Mutations in a four-helix minibinder against a DUF5615 domain-containing protein

The target is a DUF5615 domain-containing protein from the Bacteroidota/Chlorobiota group; the sequence shown may be one domain of it.

Target sequence: MTVLLDHDVPHSLRSEFPEGCEVVTAGYQGWADLDDAELLSKAEEEFETFVTLDTSLVHQQNVAPHNLGVVVIDVHPIVPDALKRHMGKVNSALSLAAEEKKTVVVSEDGISLLPS

Starting binder, 66 residues: SEEELIEDFVDILMEFSPEELGEQYWLASLQFLENNGLEPSPENYRLATRIGKKARKEYYKLLRAQ

In silico complex, binder last:
């Protein structure tokens, strides 16, 4: 599975993804200055999944990709050690998002698949 | 104003290289909250994420204009 991390996702989370995942950051791809629509369009072309901390994407889905699974991590604090504690839920959300090609939100209480 | 918040965040980012931001972005978010007298609540972390995304876009735009 190919996974693109938004620039706001700490790089140290890469080690918490399953061994079968190819995890790449937006900064490494040279996409750090793209707007949301451009980034999602590029991610849809080259990746199976996209992971972000930006909850505003839940409300701005007028550009929702058809062939990209999106995981929005909405847990806090947004520091590496705290985020790592939720990676079980994130990895479950990743599998679901990839299978459905839809957005899954990870919260303190669990994961939620958003209708398209 | 949101524009002032973005400018404050960009100023913080300018102290980091692109490589440093890849691992240390969360430190910039914490500094942003502290500089603006904002409690580190879930809502203020979400604000920092929204403002920070716009600030990163401007940061890279400034670097490429070099």
């Amino acid at each position: 599975m190919t996974v693109l991390l938004d620039h706001d996702v700490p790089h140290s989370l890469r080690s918490e993804f399953p061994e079968g995942c190819e995890v790449v950051t937006a900064g490494y791809q040279g996409w750090a200055d793209l707007d949301d629509a451009e980034l999602l369009s590029k991610a849809e072309e080259e990746f199976e999944t996209f992971v972000t901390l930006d909850t505003s994407l839940v409300h701005q889905q007028n550009v929702a990709p058809h062939n990209l699974g999106v995981v929005v991590i909405d847990v806090h604090p947004i520091v590496p050690d705290a985020l790592k504690r939720h990676m079980g839920k994130v990895n479950s959300a990743l599998s679901l998002a990839a299978e459905e090609k839809k957005t899954v939100v990870v919260s303190e209480d669990g994961i939620s698949l958003l209708p398209s | 104003s949101e524009e002032e918040l973005i400018e404050d965040f960009v100023d913080i980012l300018m102290e980091f290289s692109p490589e440093e931001l890849g691992e240390q972005y969360w430190l910039a978010s914490l500094q942003f909250l502290e500089n603006n007298g904002l409690e580190p609540s879930p809502e203020n972390y979400r604000l920092a994420t929204r403002i920070g995304k716009k600030a990163r876009k401007e940061y890279y735009k400034l670097l490429r204009a070099q």

The site on the target is largely made of loops. One part is acidic, with Asp6, Asp8, Asp33, Asp36, Asp54 and Asp74. Another is a greasy stretch, His76 to Pro80, with Pro10 close by. His11, Gly27 and Tyr28 lie on helices at one edge. The binder covers this surface with helices 2, 3 and 4. On helix 4, Lys53, Arg46 and Arg64 form salt bridges with target aspartates, while Tyr45 lies over His76, Pro77 and Ile78. On helix 3, Trp26 rests against Val79 and Pro80. Nobody has measured binding here: every structure and every effect described below comes out of a structure prediction model. Each round mutates the best design so far, the incumbent.

The opening round pairs p.Glu23Lys/p.Ser29Ala. Glu23, on helix 2, hydrogen-bonds to Ser12 of the target, including its backbone; Ser29, on helix 3, makes only slight contact with Ile78. Computed binding stays level, and the incumbent is kept. Lys23 loses the Ser12 bonds and just grazes His11, while Ala29 touches Ile78 as lightly as serine did. The Ser12 bonds probably contribute little, though a paired change cannot prove it.

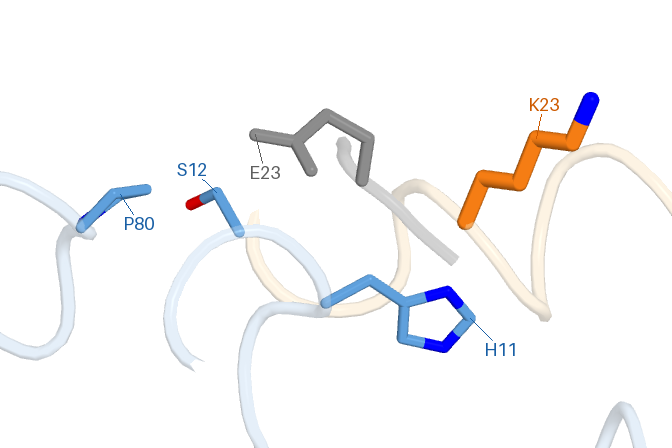
Close-up of p.Glu23Lys near target His11, Ser12 and Pro80, with the old side chain in gray, the new one in orange and the target's residues in blue. The close-ups each come from a single predicted structure, whose polar contacts are dashed; the text counts only contacts that most of the models share.

Next comes p.Glu23Val/p.Tyr45Phe. Glu23 still has its Ser12 bonds in the incumbent, and Tyr45, on helix 4, covers His76, Pro77 and Ile78. Again there is no real movement in computed binding, so neither mutation is carried forward. Phe45 keeps all three of tyrosine's contacts, which suggests that the aromatic ring matters more here than the hydroxyl. Val23 only brushes His11, and Thr49 of the binder loses its contact with Leu53.

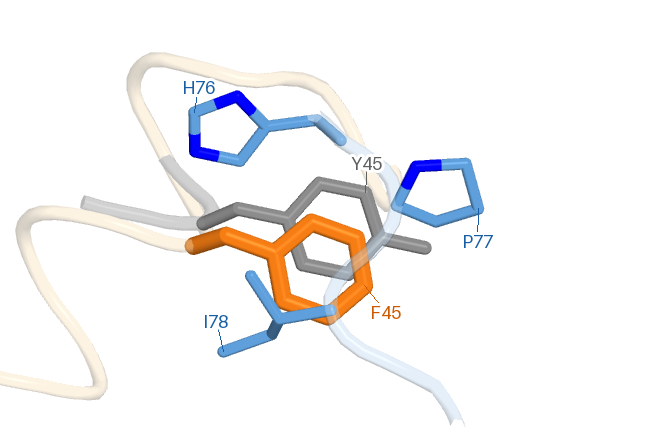
Close-up of p.Tyr45Phe with target His76, Pro77 and Ile78.

The third round is p.Arg56Gln, on helix 4, where arginine hydrogen-bonds to His7 and lies against it. Computed binding is essentially unchanged, and Arg56 stays. Gln56 gives up the hydrogen bond but still rests on His7. Tyr25 of the binder now reaches His7 too, which may help to cover the loss.

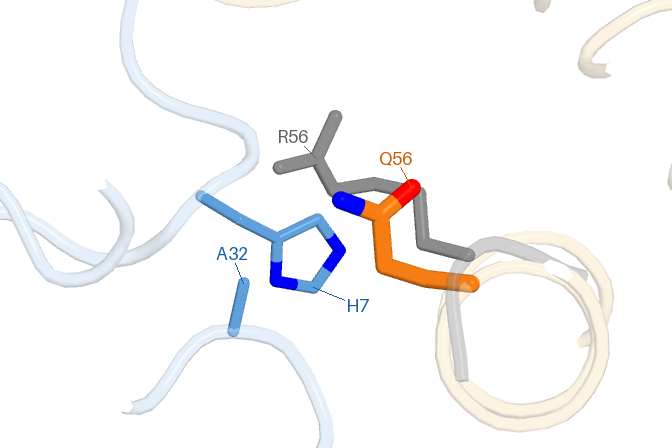
Close-up of p.Arg56Gln with target His7 and Ala32.

Toward the end of helix 4, p.Arg64Leu removes a side chain that forms a salt bridge with Asp33. The design neither gains nor loses appreciably in computed binding, and the incumbent stands. Leu64 has little contact with Asp33, as expected of an uncharged side chain, but the binder's Lys57 picks up a salt bridge with Asp35. That new charge pair may compensate.

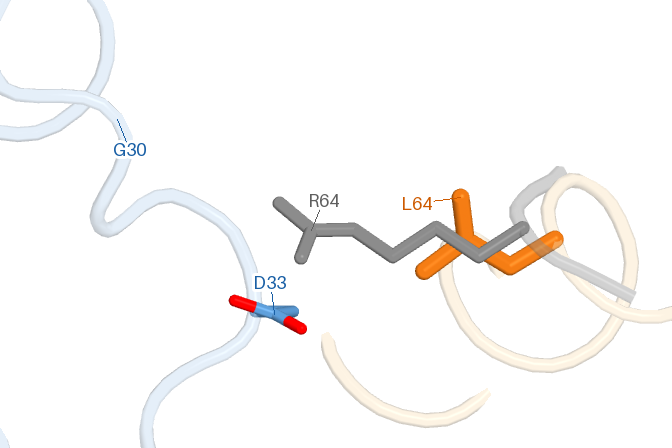
Close-up of p.Arg64Leu with target Gly30 and Asp33.

The same position is then given an aromatic ring, p.Arg64Tyr, which again replaces the salt bridge with Asp33. Computed binding holds steady, and arginine is retained. Tyr64 lies against Asp33 without a salt bridge. With leucine and tyrosine both tolerated, this charge pair looks dispensable in the starting design.

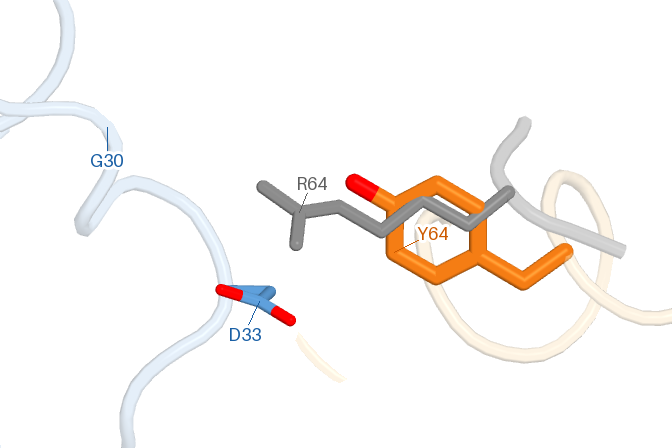
Close-up of p.Arg64Tyr with target Gly30 and Asp33.

On helix 3, p.Leu30Ile swaps one branched aliphatic side chain for another where leucine lightly touches Val79. No meaningful difference appears in computed binding, and the incumbent is unchanged. Ile30 makes the same light contact, in keeping with its similar size and greasiness.

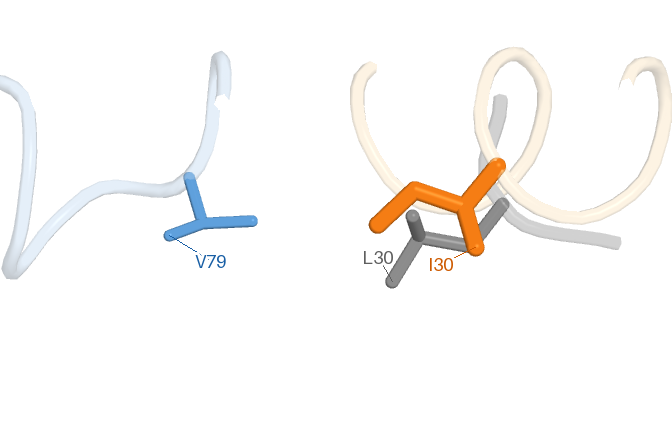
Close-up of p.Leu30Ile with target Val79.

The next mutation, p.Lys53Tyr, is in the middle of helix 4. Lys53 forms salt bridges with Asp6, Asp36 and Asp54, and lies against the last two. Computed binding goes down, and lysine stays. The model gives no trustworthy placement for the mutant, so its contacts cannot be read. A likely reason is the loss of a positive charge amid three aspartates.

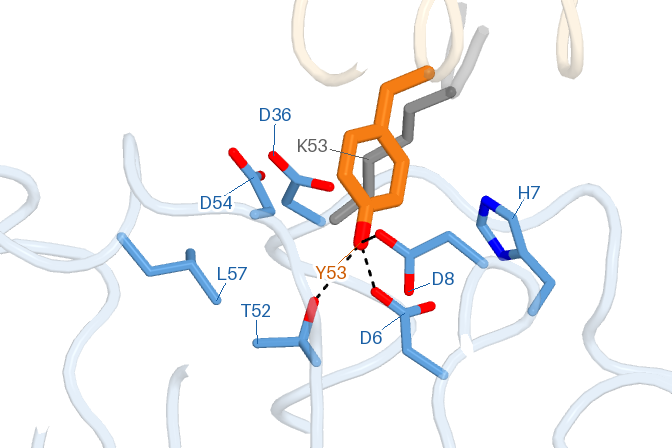
Close-up of p.Lys53Tyr with target Asp6, His7, Asp8, Asp36, Thr52, Asp54 and Leu57.

Attention moves to helix 2 with p.Gly22Ser. Gly22 has no side chain, and its one listed contact is a backbone-to-backbone hydrogen bond with His11. Computed binding barely differs, and glycine remains. Ser22 still bonds to His11 through its own backbone, and its small side chain adds no listed contact, which fits the flat result.

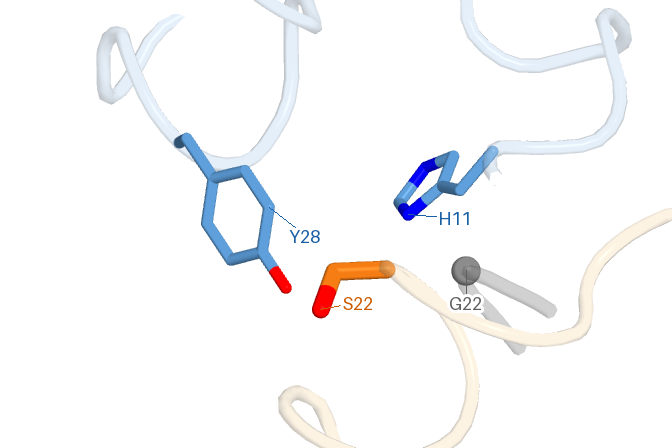
Close-up of p.Gly22Ser with target His11 and Tyr28.

The same glycine is now replaced by a long, greasy side chain, p.Gly22Met. The backbone bond to His11 is again what is at stake. This time computed binding goes up, and Met22 enters the incumbent. It gives up that bond but covers Gly27 and Tyr28, while the neighboring Glu23 now hydrogen-bonds to both His11 and Tyr28. Since this is a single mutation, the gain belongs to it, probably through the added nonpolar contact.

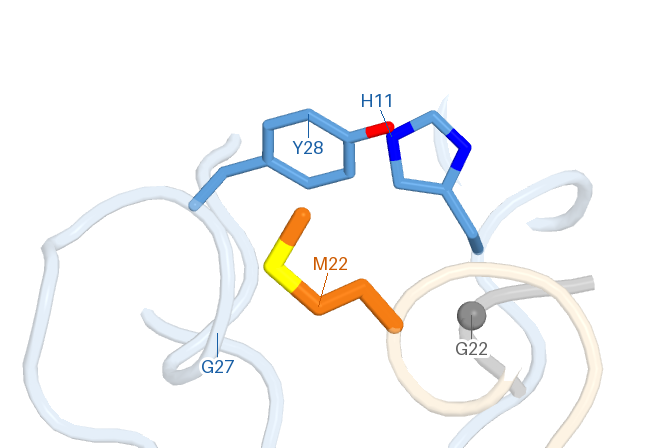
Close-up of p.Gly22Met with target His11, Gly27 and Tyr28.

From this new incumbent, p.Met22Phe/p.Glu23Lys alters both neighbors. Met22 covers Gly27 and Tyr28; Glu23 contacts and hydrogen-bonds to His11 and Tyr28. The pair leaves computed binding about where it was, and Met22 and Glu23 are kept. Phe22 holds methionine's contacts and adds Ala32, while Lys23 keeps its contacts but not its hydrogen bonds. Those changes may offset each other. Thr49 also loses Leu53.

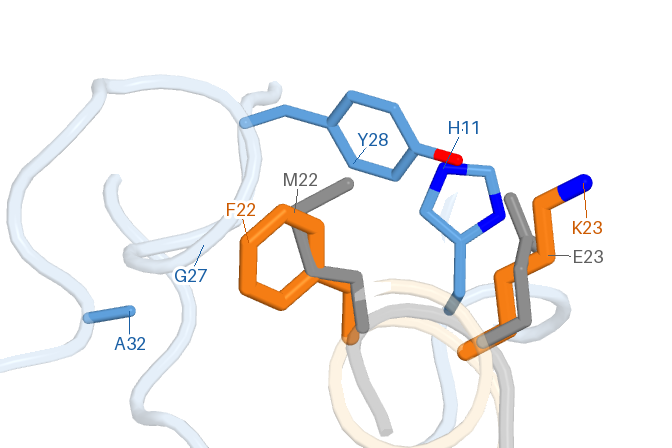
Close-up of p.Met22Phe/p.Glu23Lys with target His11, Gly27, Tyr28 and Ala32.

Two helix 4 positions change in p.Arg46Leu/p.Tyr60Arg. Arg46 has a salt bridge with Asp74 and contacts Thr55 and His76; Tyr60 lies on Ala32 and Asp33. Computed binding comes out nearly even, and neither mutation is adopted. Leu46 rests on Thr55 and Ser56 without a charge pair, while Arg60 gains a salt bridge with Asp33. One salt bridge lost and another gained could explain the balance.

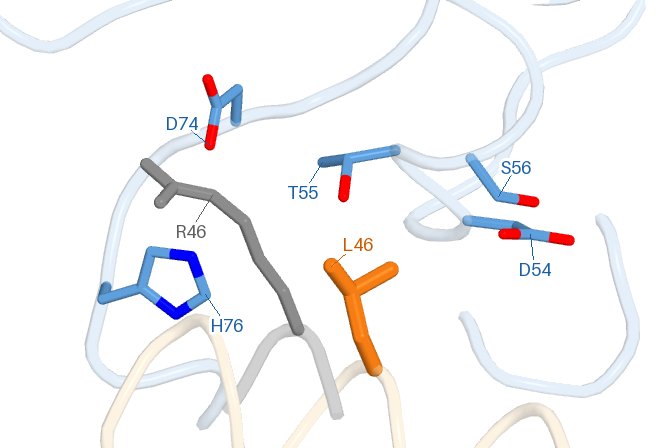
Close-up of p.Arg46Leu with target Asp54, Thr55, Ser56, Asp74 and His76.

The following round is p.Glu23Asp/p.Thr49Lys. Glu23 has its bonds to His11 and Tyr28, and Thr49, on helix 4, sits against Leu53 and Asp54. Computed binding falls, and the incumbent survives. Asp23 keeps only the Tyr28 bond. Lys49 hydrogen-bonds to the backbone of Leu53 but no longer contacts Asp54, and Leu30, Arg46 and Lys53 each lose a contact. The pair does not show which mutation is responsible.

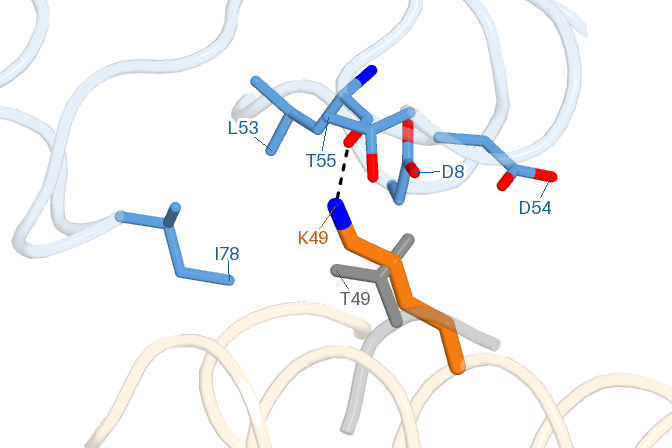
Close-up of p.Thr49Lys with target Asp8, Leu53, Asp54, Thr55 and Ile78.

Position 49 is tested alone in p.Thr49Tyr, again replacing contacts with Leu53 and Asp54. Computed binding drops once more, and threonine stays. Tyr49 does find partners, with a hydrogen bond to Asp6 and contacts with Asp8 and Asp54. Meanwhile Arg46 loses its salt bridge with Asp74, Glu23 its bond to His11 and Leu30 its contact with Val79. The larger side chain probably costs more around it than it earns.

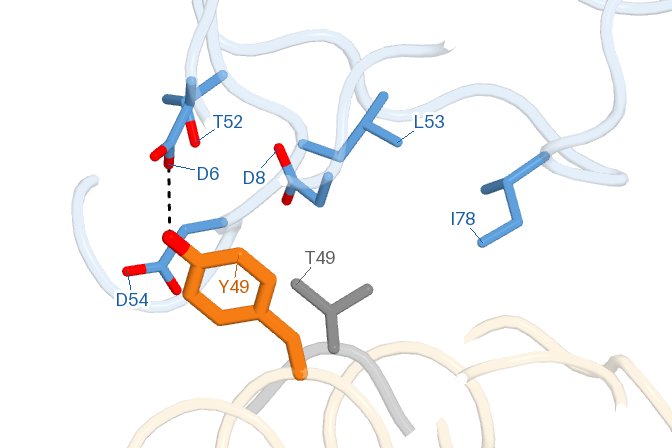
Close-up of p.Thr49Tyr with target Asp6, Asp8, Thr52, Leu53, Asp54 and Ile78.

On helix 3, p.Trp26Arg/p.Leu30Gln makes two greasy positions polar. Trp26 covers Pro10, Val79 and Pro80, and Leu30 lies on Val79. Computed binding goes down by a large margin, and both originals stay. The model offers no dependable placement for either new side chain. Polar groups probably suit this nonpolar patch poorly, but the two effects cannot be separated.

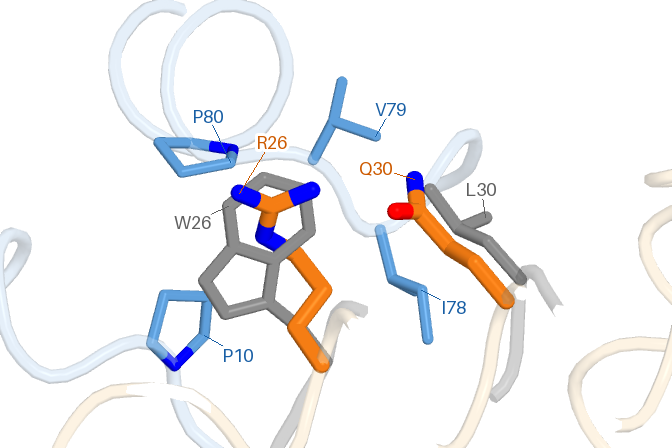
Close-up of p.Trp26Arg/p.Leu30Gln with target Pro10, Ile78, Val79 and Pro80.

Next is p.Ser29Glu/p.Tyr60Trp. Ser29 has its slight contact with Ile78, and Tyr60 covers Ala32 and Asp33. Computed binding rises by a large margin, and both mutations join Met22 in the incumbent. Glu29 now rests on Ile78. Trp60 keeps tyrosine's contacts and adds a hydrogen bond to the backbone of Ala32. The larger aromatic may well help, but no round isolates it from Glu29, so the credit is shared.

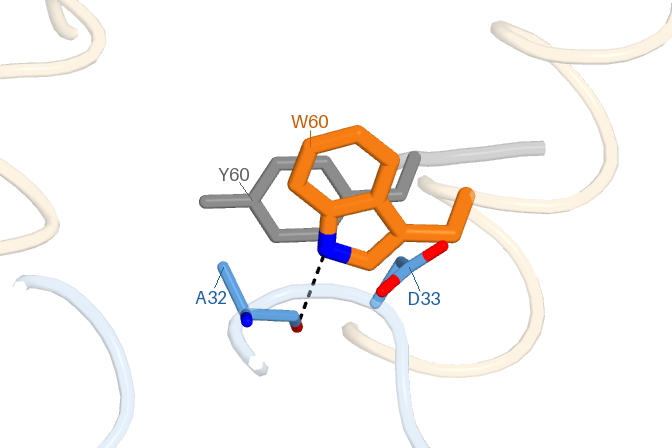
Close-up of p.Tyr60Trp with target Ala32 and Asp33.

Against this stronger incumbent comes p.Tyr25Ser/p.Thr49Tyr. Tyr25, on helix 3, lies on Asp8, and Thr49 lies on Asp54. Computed binding collapses, and the incumbent holds. Neither new side chain gets a reliable placement, so contacts offer no explanation. Tyr49 was already unfavorable alone; losing the Tyr25 ring may add to the damage.

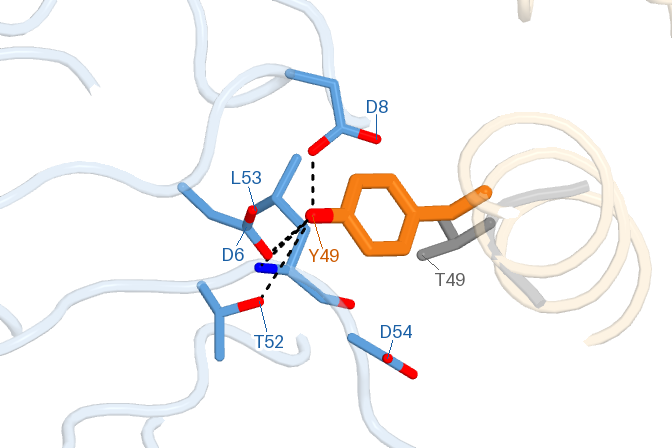
Close-up of p.Thr49Tyr with target Asp6, Asp8, Thr52, Leu53 and Asp54.

Then p.Lys53Tyr returns in the improved background, where Lys53 has salt bridges with Asp6 and Asp36 and also contacts Asp54. The result is a steep fall in computed binding, and lysine stays. Tyr53 is placed this time, with hydrogen bonds to Asp6 and Asp36 and contacts with Asp6, His7, Asp8 and Asp54. Yet the whole binder shifts, and Met22 leaves Gly27 and Tyr28. Hydrogen bonds from a neutral ring apparently do not replace lysine's charge.

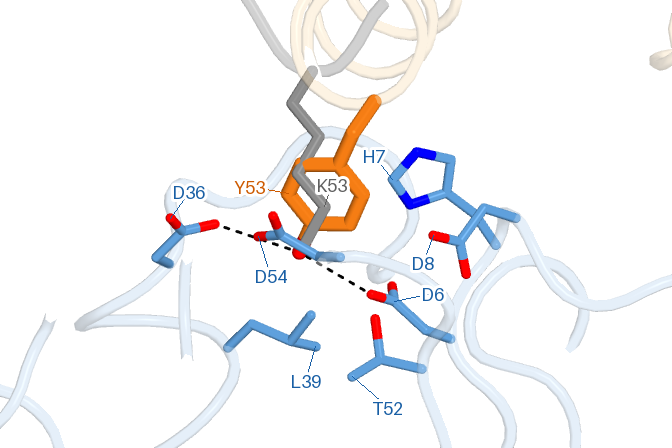
Close-up of p.Lys53Tyr with target Asp6, His7, Asp8, Asp36, Leu39, Thr52 and Asp54.

The best design of the run is therefore the one carrying p.Gly22Met/p.Ser29Glu/p.Tyr60Trp, with computed binding far above that of the starting binder.

Best design: SEEELIEDFVDILMEFSPEELMEQYWLAELQFLENNGLEPSPENYRLATRIGKKARKEYWKLLRAQ

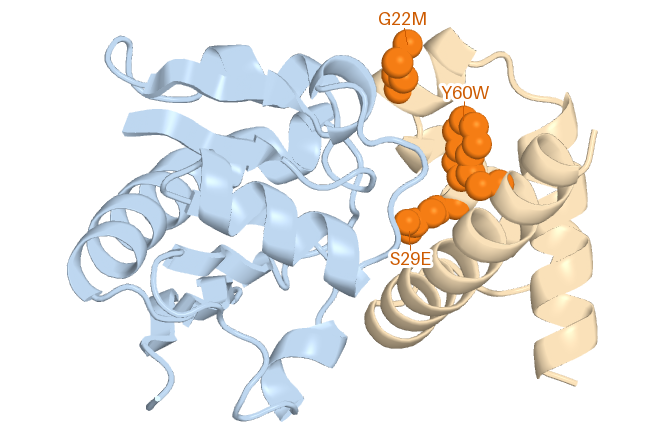
The whole complex, target in pale blue and binder in pale orange, with the side chains that differ from the start as orange spheres.

What this target wants, as far as the predictions go, is a positive charge in its acidic pocket and nonpolar cover around it. They favor lysine at 53, among Asp6, Asp36 and Asp54; tyrosine there fails in both backgrounds. At 22 they favor a large nonpolar side chain over Gly27 and Tyr28: methionine beats glycine, serine adds nothing, and phenylalanine looks comparable, though it was tried only alongside Lys23. Position 26 appears to need its tryptophan against Pro10, Val79 and Pro80, and position 30 an aliphatic side chain, since isoleucine does as well as leucine; the case against polar groups there rests on one double mutation. Position 45 wants an aromatic ring, with or without the hydroxyl. Position 49 is best left as a small threonine, because tyrosine is unfavorable alone and lysine did poorly in a pair. Tryptophan at 60 and glutamate at 29 are favored together, with their shares unknown. Tyr25 is probably worth keeping, on less certain evidence. The outer contacts are more forgiving: Arg56 and Arg64 can each be replaced at little predicted cost, at least in the starting design, and position 23 tolerates several changes made in pairs. The predictions advise against giving up the central lysine, crowding position 49 or putting polar side chains on the Val79 patch.